Designing a minibinder for Enhancer of rudimentary homolog

The target is Enhancer of rudimentary homolog from Dictyostelium discoideum.

Target sequence: MSHTIVLLQTTMGKSSRTFMDYESVNQAIEGICNMYEQRLKQERPNQKNITYDISQLFKFIDSLADLSCLVYTSHINAYTPYNKEWIKTKIINHLQKLAQ

Starting binder: KIILILVFRDKDGNKKAFVFDLDDFKTEEEFEKKAEEVIKEFKEENDDDDDDLLWFALALFRIFKKQ

All structures and outcomes here are model predictions, not experimental measurements.

1. What happens when the binder's second helix takes Phe56→Ile? Result: Predicted affinity falls sharply. Phe56 rests against the target's Leu7, Ser68, Leu70 and Pro81, whereas the isoleucine candidate cannot be placed reliably on the target. A shorter, branched side chain probably cannot cover this patch as a flat ring does.

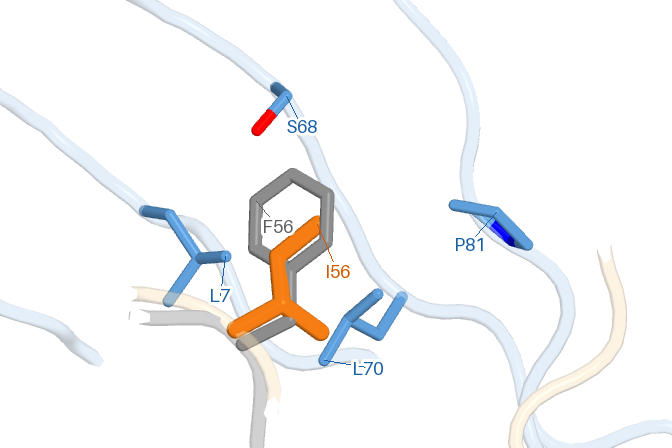
Phe56→Ile, with the old side chain in gray, the new one in orange, and the target's Leu7, Ser68, Leu70 and Pro81 in blue. In every panel, a dashed line is a polar contact in that particular model; a bond that most other predictions lack is treated as absent in the text.

2. How does Ile5→Pro, in the binder's first strand, compare with the starting design? Result: Predicted affinity falls. The binder's Ile5 touches target Ala78 and forms a backbone hydrogen bond with the backbone of target Tyr79. With proline, no dependable complex emerges. Proline lacks an amide hydrogen and restricts the backbone, so it likely disrupts this pairing of strands.

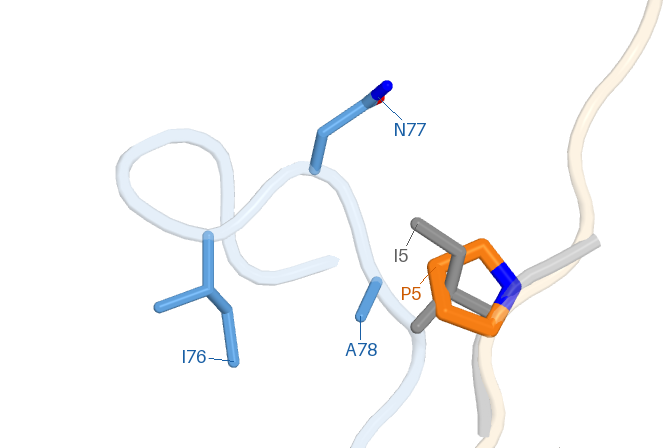
Binder Ile5→Pro beside the target's Ile76, Asn77 and Ala78.

3. What does Trp55→Tyr do in the binder's second helix? Result: It brings a large fall in predicted affinity. Trp55 spreads across the target's Leu7, Leu8, Gln9, Arg17 and Asp66, and the binding position becomes uncertain with tyrosine. The smaller ring may be unable to replace tryptophan's broad surface.

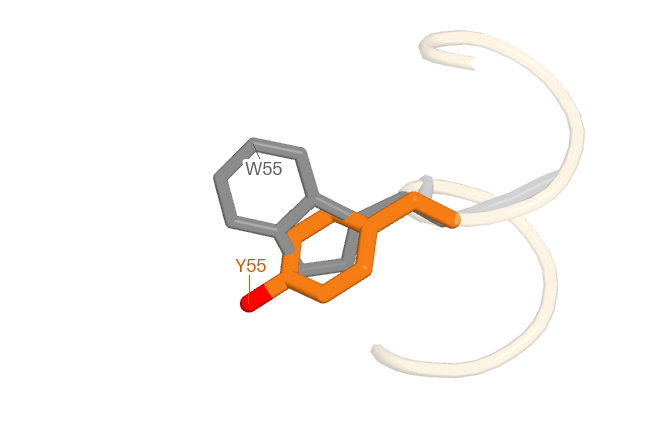
Trp55→Tyr, with the old binder laid onto the new pose and no target residue near enough to draw.

4. What follows from Phe56→Tyr in the same helix? Result: Predicted affinity rises, and this candidate becomes the incumbent, the best design so far. Tyr56 keeps phenylalanine's target partners: Leu7, Ser68, Leu70 and Pro81. Next to it, binder Trp55 trades the target's Leu8, Gln9 and Asp66 for Thr18 and Phe19. The hydroxyl may suit the polar edge of the patch at Ser68, though the shift at Trp55 could also contribute.

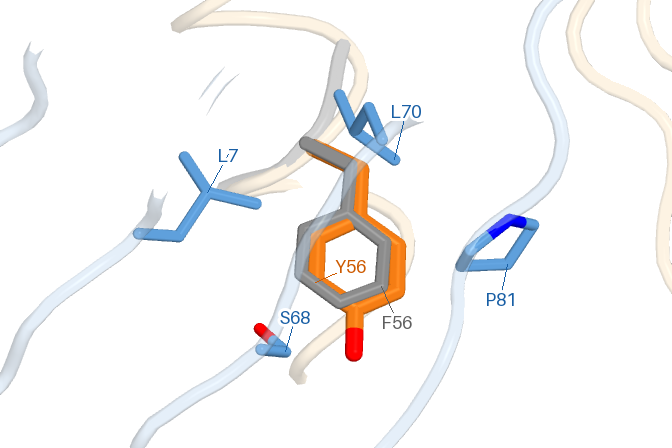
Phe56→Tyr among the target's Leu7, Ser68, Leu70 and Pro81.

5. How does the incumbent respond to Tyr56→Gln? Result: Its predicted affinity falls steeply, so Tyr56 stays. Tyrosine covers the target's Leu7, Ser68, Leu70 and Pro81, while glutamine yields no trustworthy arrangement. Together with the isoleucine result, this suggests that the patch needs an aromatic ring, and that neither polarity nor hydrophobicity alone is enough.

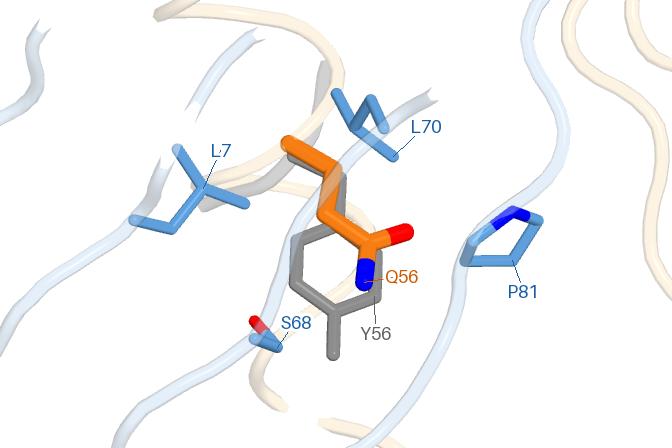
Tyr56→Gln with the target's Leu7, Ser68, Leu70 and Pro81.

6. What is the effect of Glu30→Asp in the binder's first helix? Result: Predicted affinity holds about level, and Glu30 is retained. Neither acidic side chain stays in contact with the target. Elsewhere, binder Asp51 settles against target Lys14 and binder Val7 leaves target Ala78, with no evident net effect.

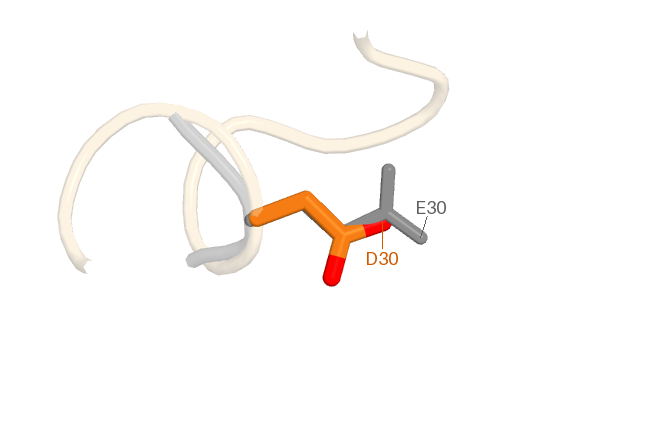
Glu30→Asp, with no target residue close enough to show.

7. How does Ile63→Met fare in the binder's second helix? Result: There is little change in predicted affinity, and the incumbent stands. Ile63 meets the target's Ile5 and Phe19, and methionine also reaches its Asp21. The binder's Ile3 and Ile5 pick up contacts with target Asn77, but binder Val7 loses target Ala78 and binder Leu60 loses target Ile5. These gains and losses may cancel.

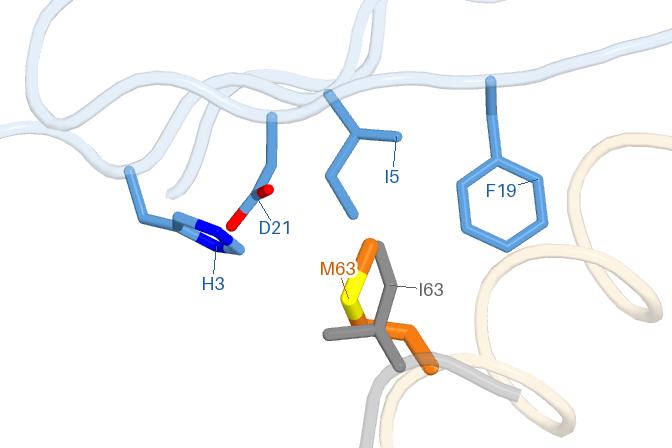
Ile63→Met near the target's His3, Ile5, Phe19 and Asp21.

8. What comes of Leu60→Ile, also in the second helix? Result: Predicted affinity falls a long way. Leu60 nestles among the target's Ile5, Leu70 and Tyr79, but its isomer leaves the complex poorly defined. Since size is unchanged, shape is the likely cause: branching next to the backbone may spoil the fit or make the helix less stable.

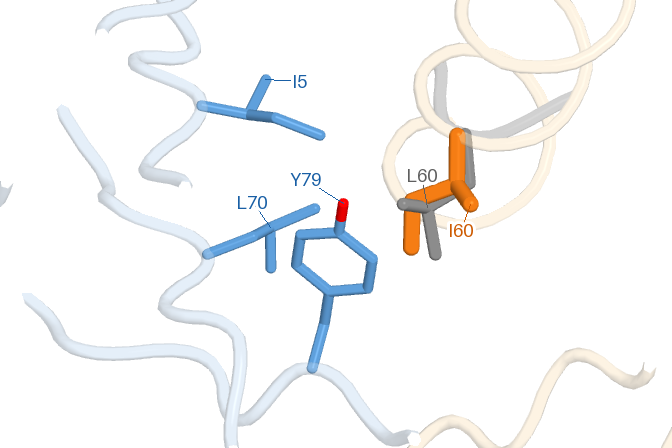
Leu60→Ile against the target's Ile5, Leu70 and Tyr79.

9. What does Lys16→His do in the binder's second strand? Result: Predicted affinity rises, and His16 joins Tyr56 in the incumbent. Neither lysine nor histidine has a lasting target contact. Binder Tyr56 loses touch with target Ser68, as does binder Leu60 with target Ile5. The contacts do not explain the gain.

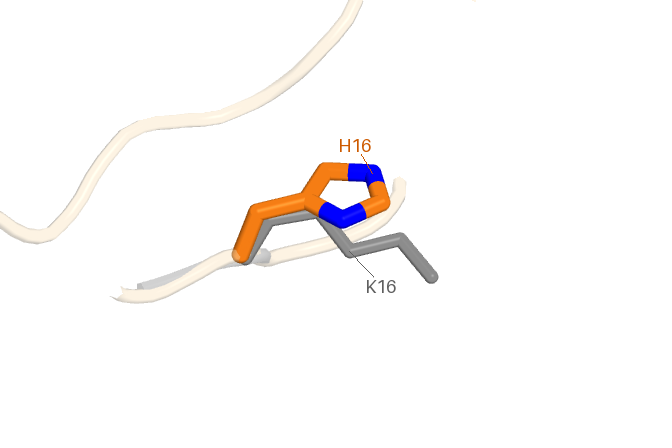
Lys16→His, with no target residue within drawing range.

10. What if the binder's first helix takes the charge reversal Glu32→Arg? Result: Predicted affinity is essentially unchanged, so the mutation is dropped. Neither residue engages the target consistently. Binder Asp51 gains a salt bridge to target Lys14 and binder Leu60 regains target Ile5, without apparent benefit.

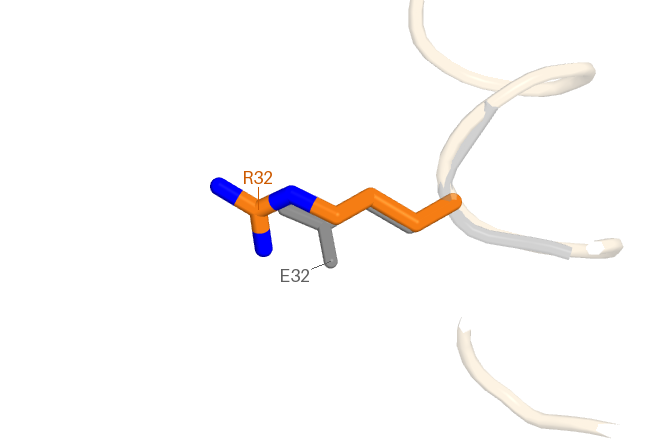
Glu32→Arg, with no target residue near enough to appear.

11. How does Ala59→Val in the binder's second helix compare? Result: Predicted affinity stays about the same, and Ala59 remains. Alanine touches target Phe19, and valine adds target Leu7. Binder Tyr56 also meets target Ser68 and hydrogen-bonds to it. However, the binder's Val7 and Trp55 lose the target's Ala78 and Thr18, respectively, and binder Asp52 loses its salt bridge to target Arg17. The extra bulk seems to be accommodated by an exchange of contacts.

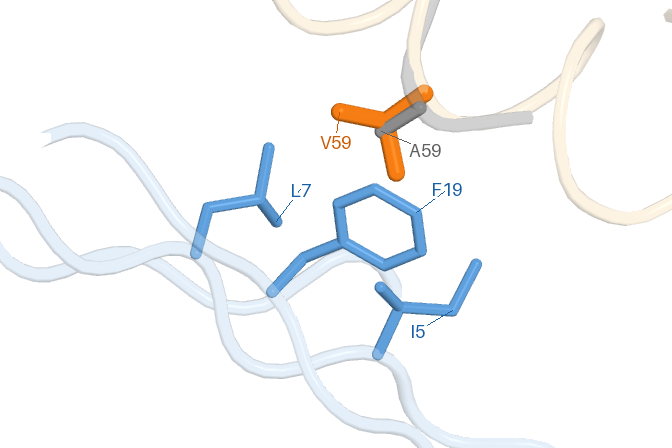
Ala59→Val beside the target's Ile5, Leu7 and Phe19.

12. What happens with Asp23→Glu in a binder loop? Result: A slight fall in predicted affinity leaves the incumbent in place. Neither residue holds a target contact. Binder Asp51 gains a salt bridge to target Lys14 and binder Leu60 touches target Ile5, as in candidate 10, so the contacts do not account for the dip.

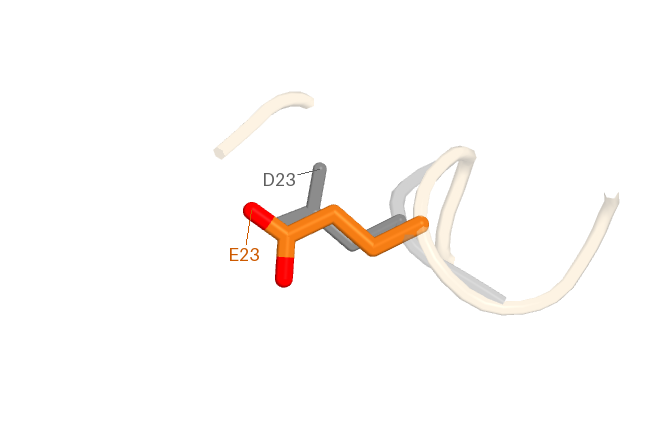
Asp23→Glu, with no target residue close enough to draw.

13. What does Ile63→Lys bring to the binder's second helix? Result: Predicted affinity hardly moves, and lysine is not adopted. In the incumbent, Ile63 now lies against the target's Ile5, Phe19 and Asp21. Lysine keeps these, adds target His3 and forms a salt bridge with Asp21. Binder Asp51 also pairs with target Lys14, while binder Trp55 loses target Phe19. The cost of drawing charges out of water may offset the new bridges.

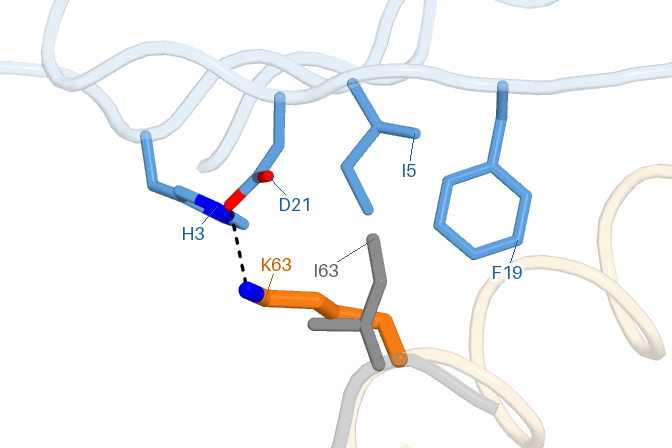
Ile63→Lys with the target's His3, Ile5, Phe19 and Asp21.

14. What is the outcome of Phe8→Met in the binder's first strand? Result: Predicted affinity falls heavily. Phe8 leans on target Pro81, and the methionine candidate has no convincing docked position. Aromatic rings stack well against proline, so a flexible chain may be a poor substitute, although the ring might also support the binder's own fold.

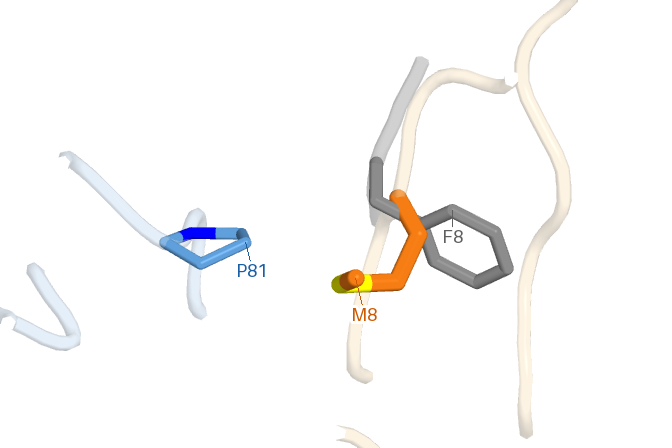
Phe8→Met next to the target's Pro81.

15. How does the binder fare with Phe64→Leu in its second helix? Result: Its predicted affinity falls. Both residues contact target Tyr79, but leucine probably matches that ring less well than another aromatic does. Binder Val7 also loses target Ala78. Binder Tyr56 gains contact and a hydrogen bond with target Ser68, and binder Leu60 regains target Ile5, yet these do not make up the difference.

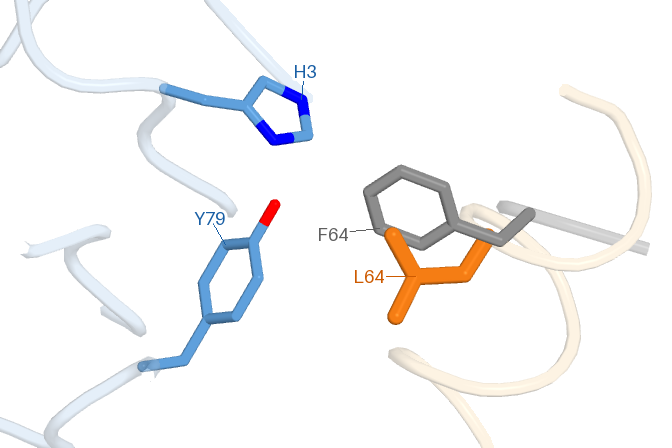
Phe64→Leu near the target's His3 and Tyr79.

16. What does Ile63→Met do now that the binder carries His16? Result: Once more, predicted affinity is about level and the incumbent stands. Methionine keeps the target's Ile5, Phe19 and Asp21 and adds its His3. The binder's Trp55 and Ala59 lose target Phe19, and the salt bridge from binder Asp52 to target Arg17 disappears, perhaps offsetting the longer reach.

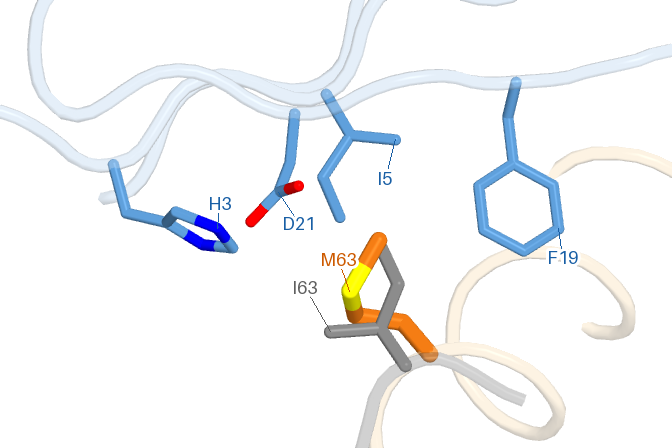
Ile63→Met among the target's His3, Ile5, Phe19 and Asp21.

17. What follows from Ile63→Phe at the same position? Result: Predicted affinity rises, and Phe63 enters the incumbent. The ring adds target His3 to isoleucine's partners, target Ile5, Phe19 and Asp21. Methionine made the same contacts in candidate 16, with the same losses at binder Asp52, Trp55 and Ala59, so reach alone cannot explain the gain. A rigid, flat ring may fit more closely against target His3 and Phe19 than isoleucine, methionine or lysine.

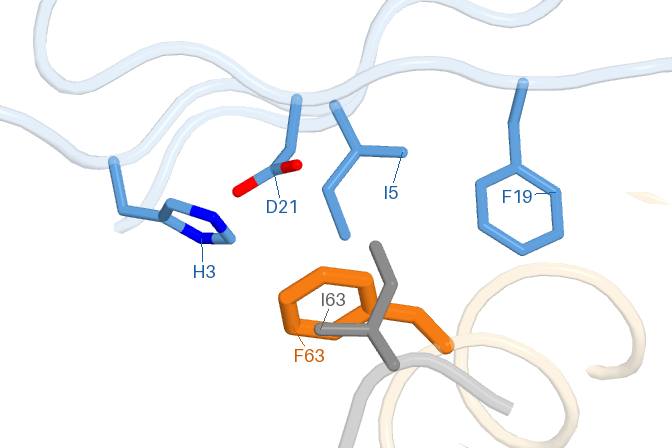
Ile63→Phe against the target's His3, Ile5, Phe19 and Asp21.

18. What is the effect of Ile3→Leu in the binder's first strand? Result: No clear change in predicted affinity appears, and Ile3 stays. Either side chain only grazes target Asn77, which probably makes its branching unimportant.

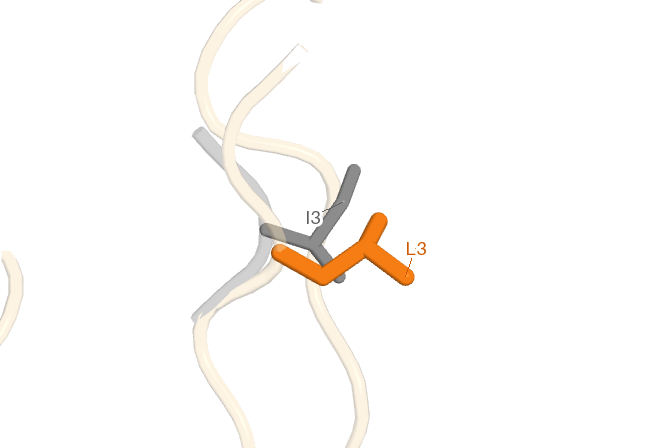
Ile3→Leu, with no target residue close enough to be included.

The best design carries Lys16→His, Phe56→Tyr and Ile63→Phe. Its predicted affinity is far above that of the starting binder, and its interface is modelled with moderate confidence.

Final binder: KIILILVFRDKDGNKHAFVFDLDDFKTEEEFEKKAEEVIKEFKEENDDDDDDLLWYALALFRFFKKQ

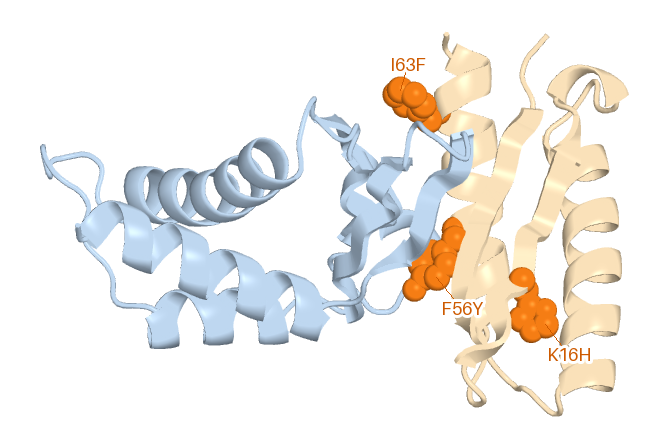
The whole final complex, with the target in pale blue, the binder in pale orange and the side chains that differ from the start as orange spheres.

For this target, the predictions favor a binder that pairs one strand with a target strand and lays a helix rich in aromatic residues across a largely hydrophobic face. In the binder's strand, Ile5 and Val7 hydrogen-bond to the backbone of target Tyr79, while Leu6 and Phe8 cover target Pro81. Proline at position 5 and methionine at position 8 are best avoided.

On the binder's helix, the predictions favor tryptophan at 55 against target Leu7 and Arg17, and tyrosine ahead of phenylalanine at 56 over target Leu7, Leu70 and Pro81. They also favor leucine at 60 against target Leu70 and Tyr79, phenylalanine at 63 across target His3, Ile5, Phe19 and Asp21, and phenylalanine at 64 beside target Tyr79. Binder position 59 accepts alanine or valine, and histidine is preferred to lysine at 16 for reasons the contacts do not reveal.

The changes to avoid on the helix are shrinking the ring at 55, removing it at 56 or 64, and moving the branch at 60, all of which lower predicted affinity. Extra salt bridges come with no clear gain, so the predictions favor attending first to the shape of the aromatic and hydrophobic side chains.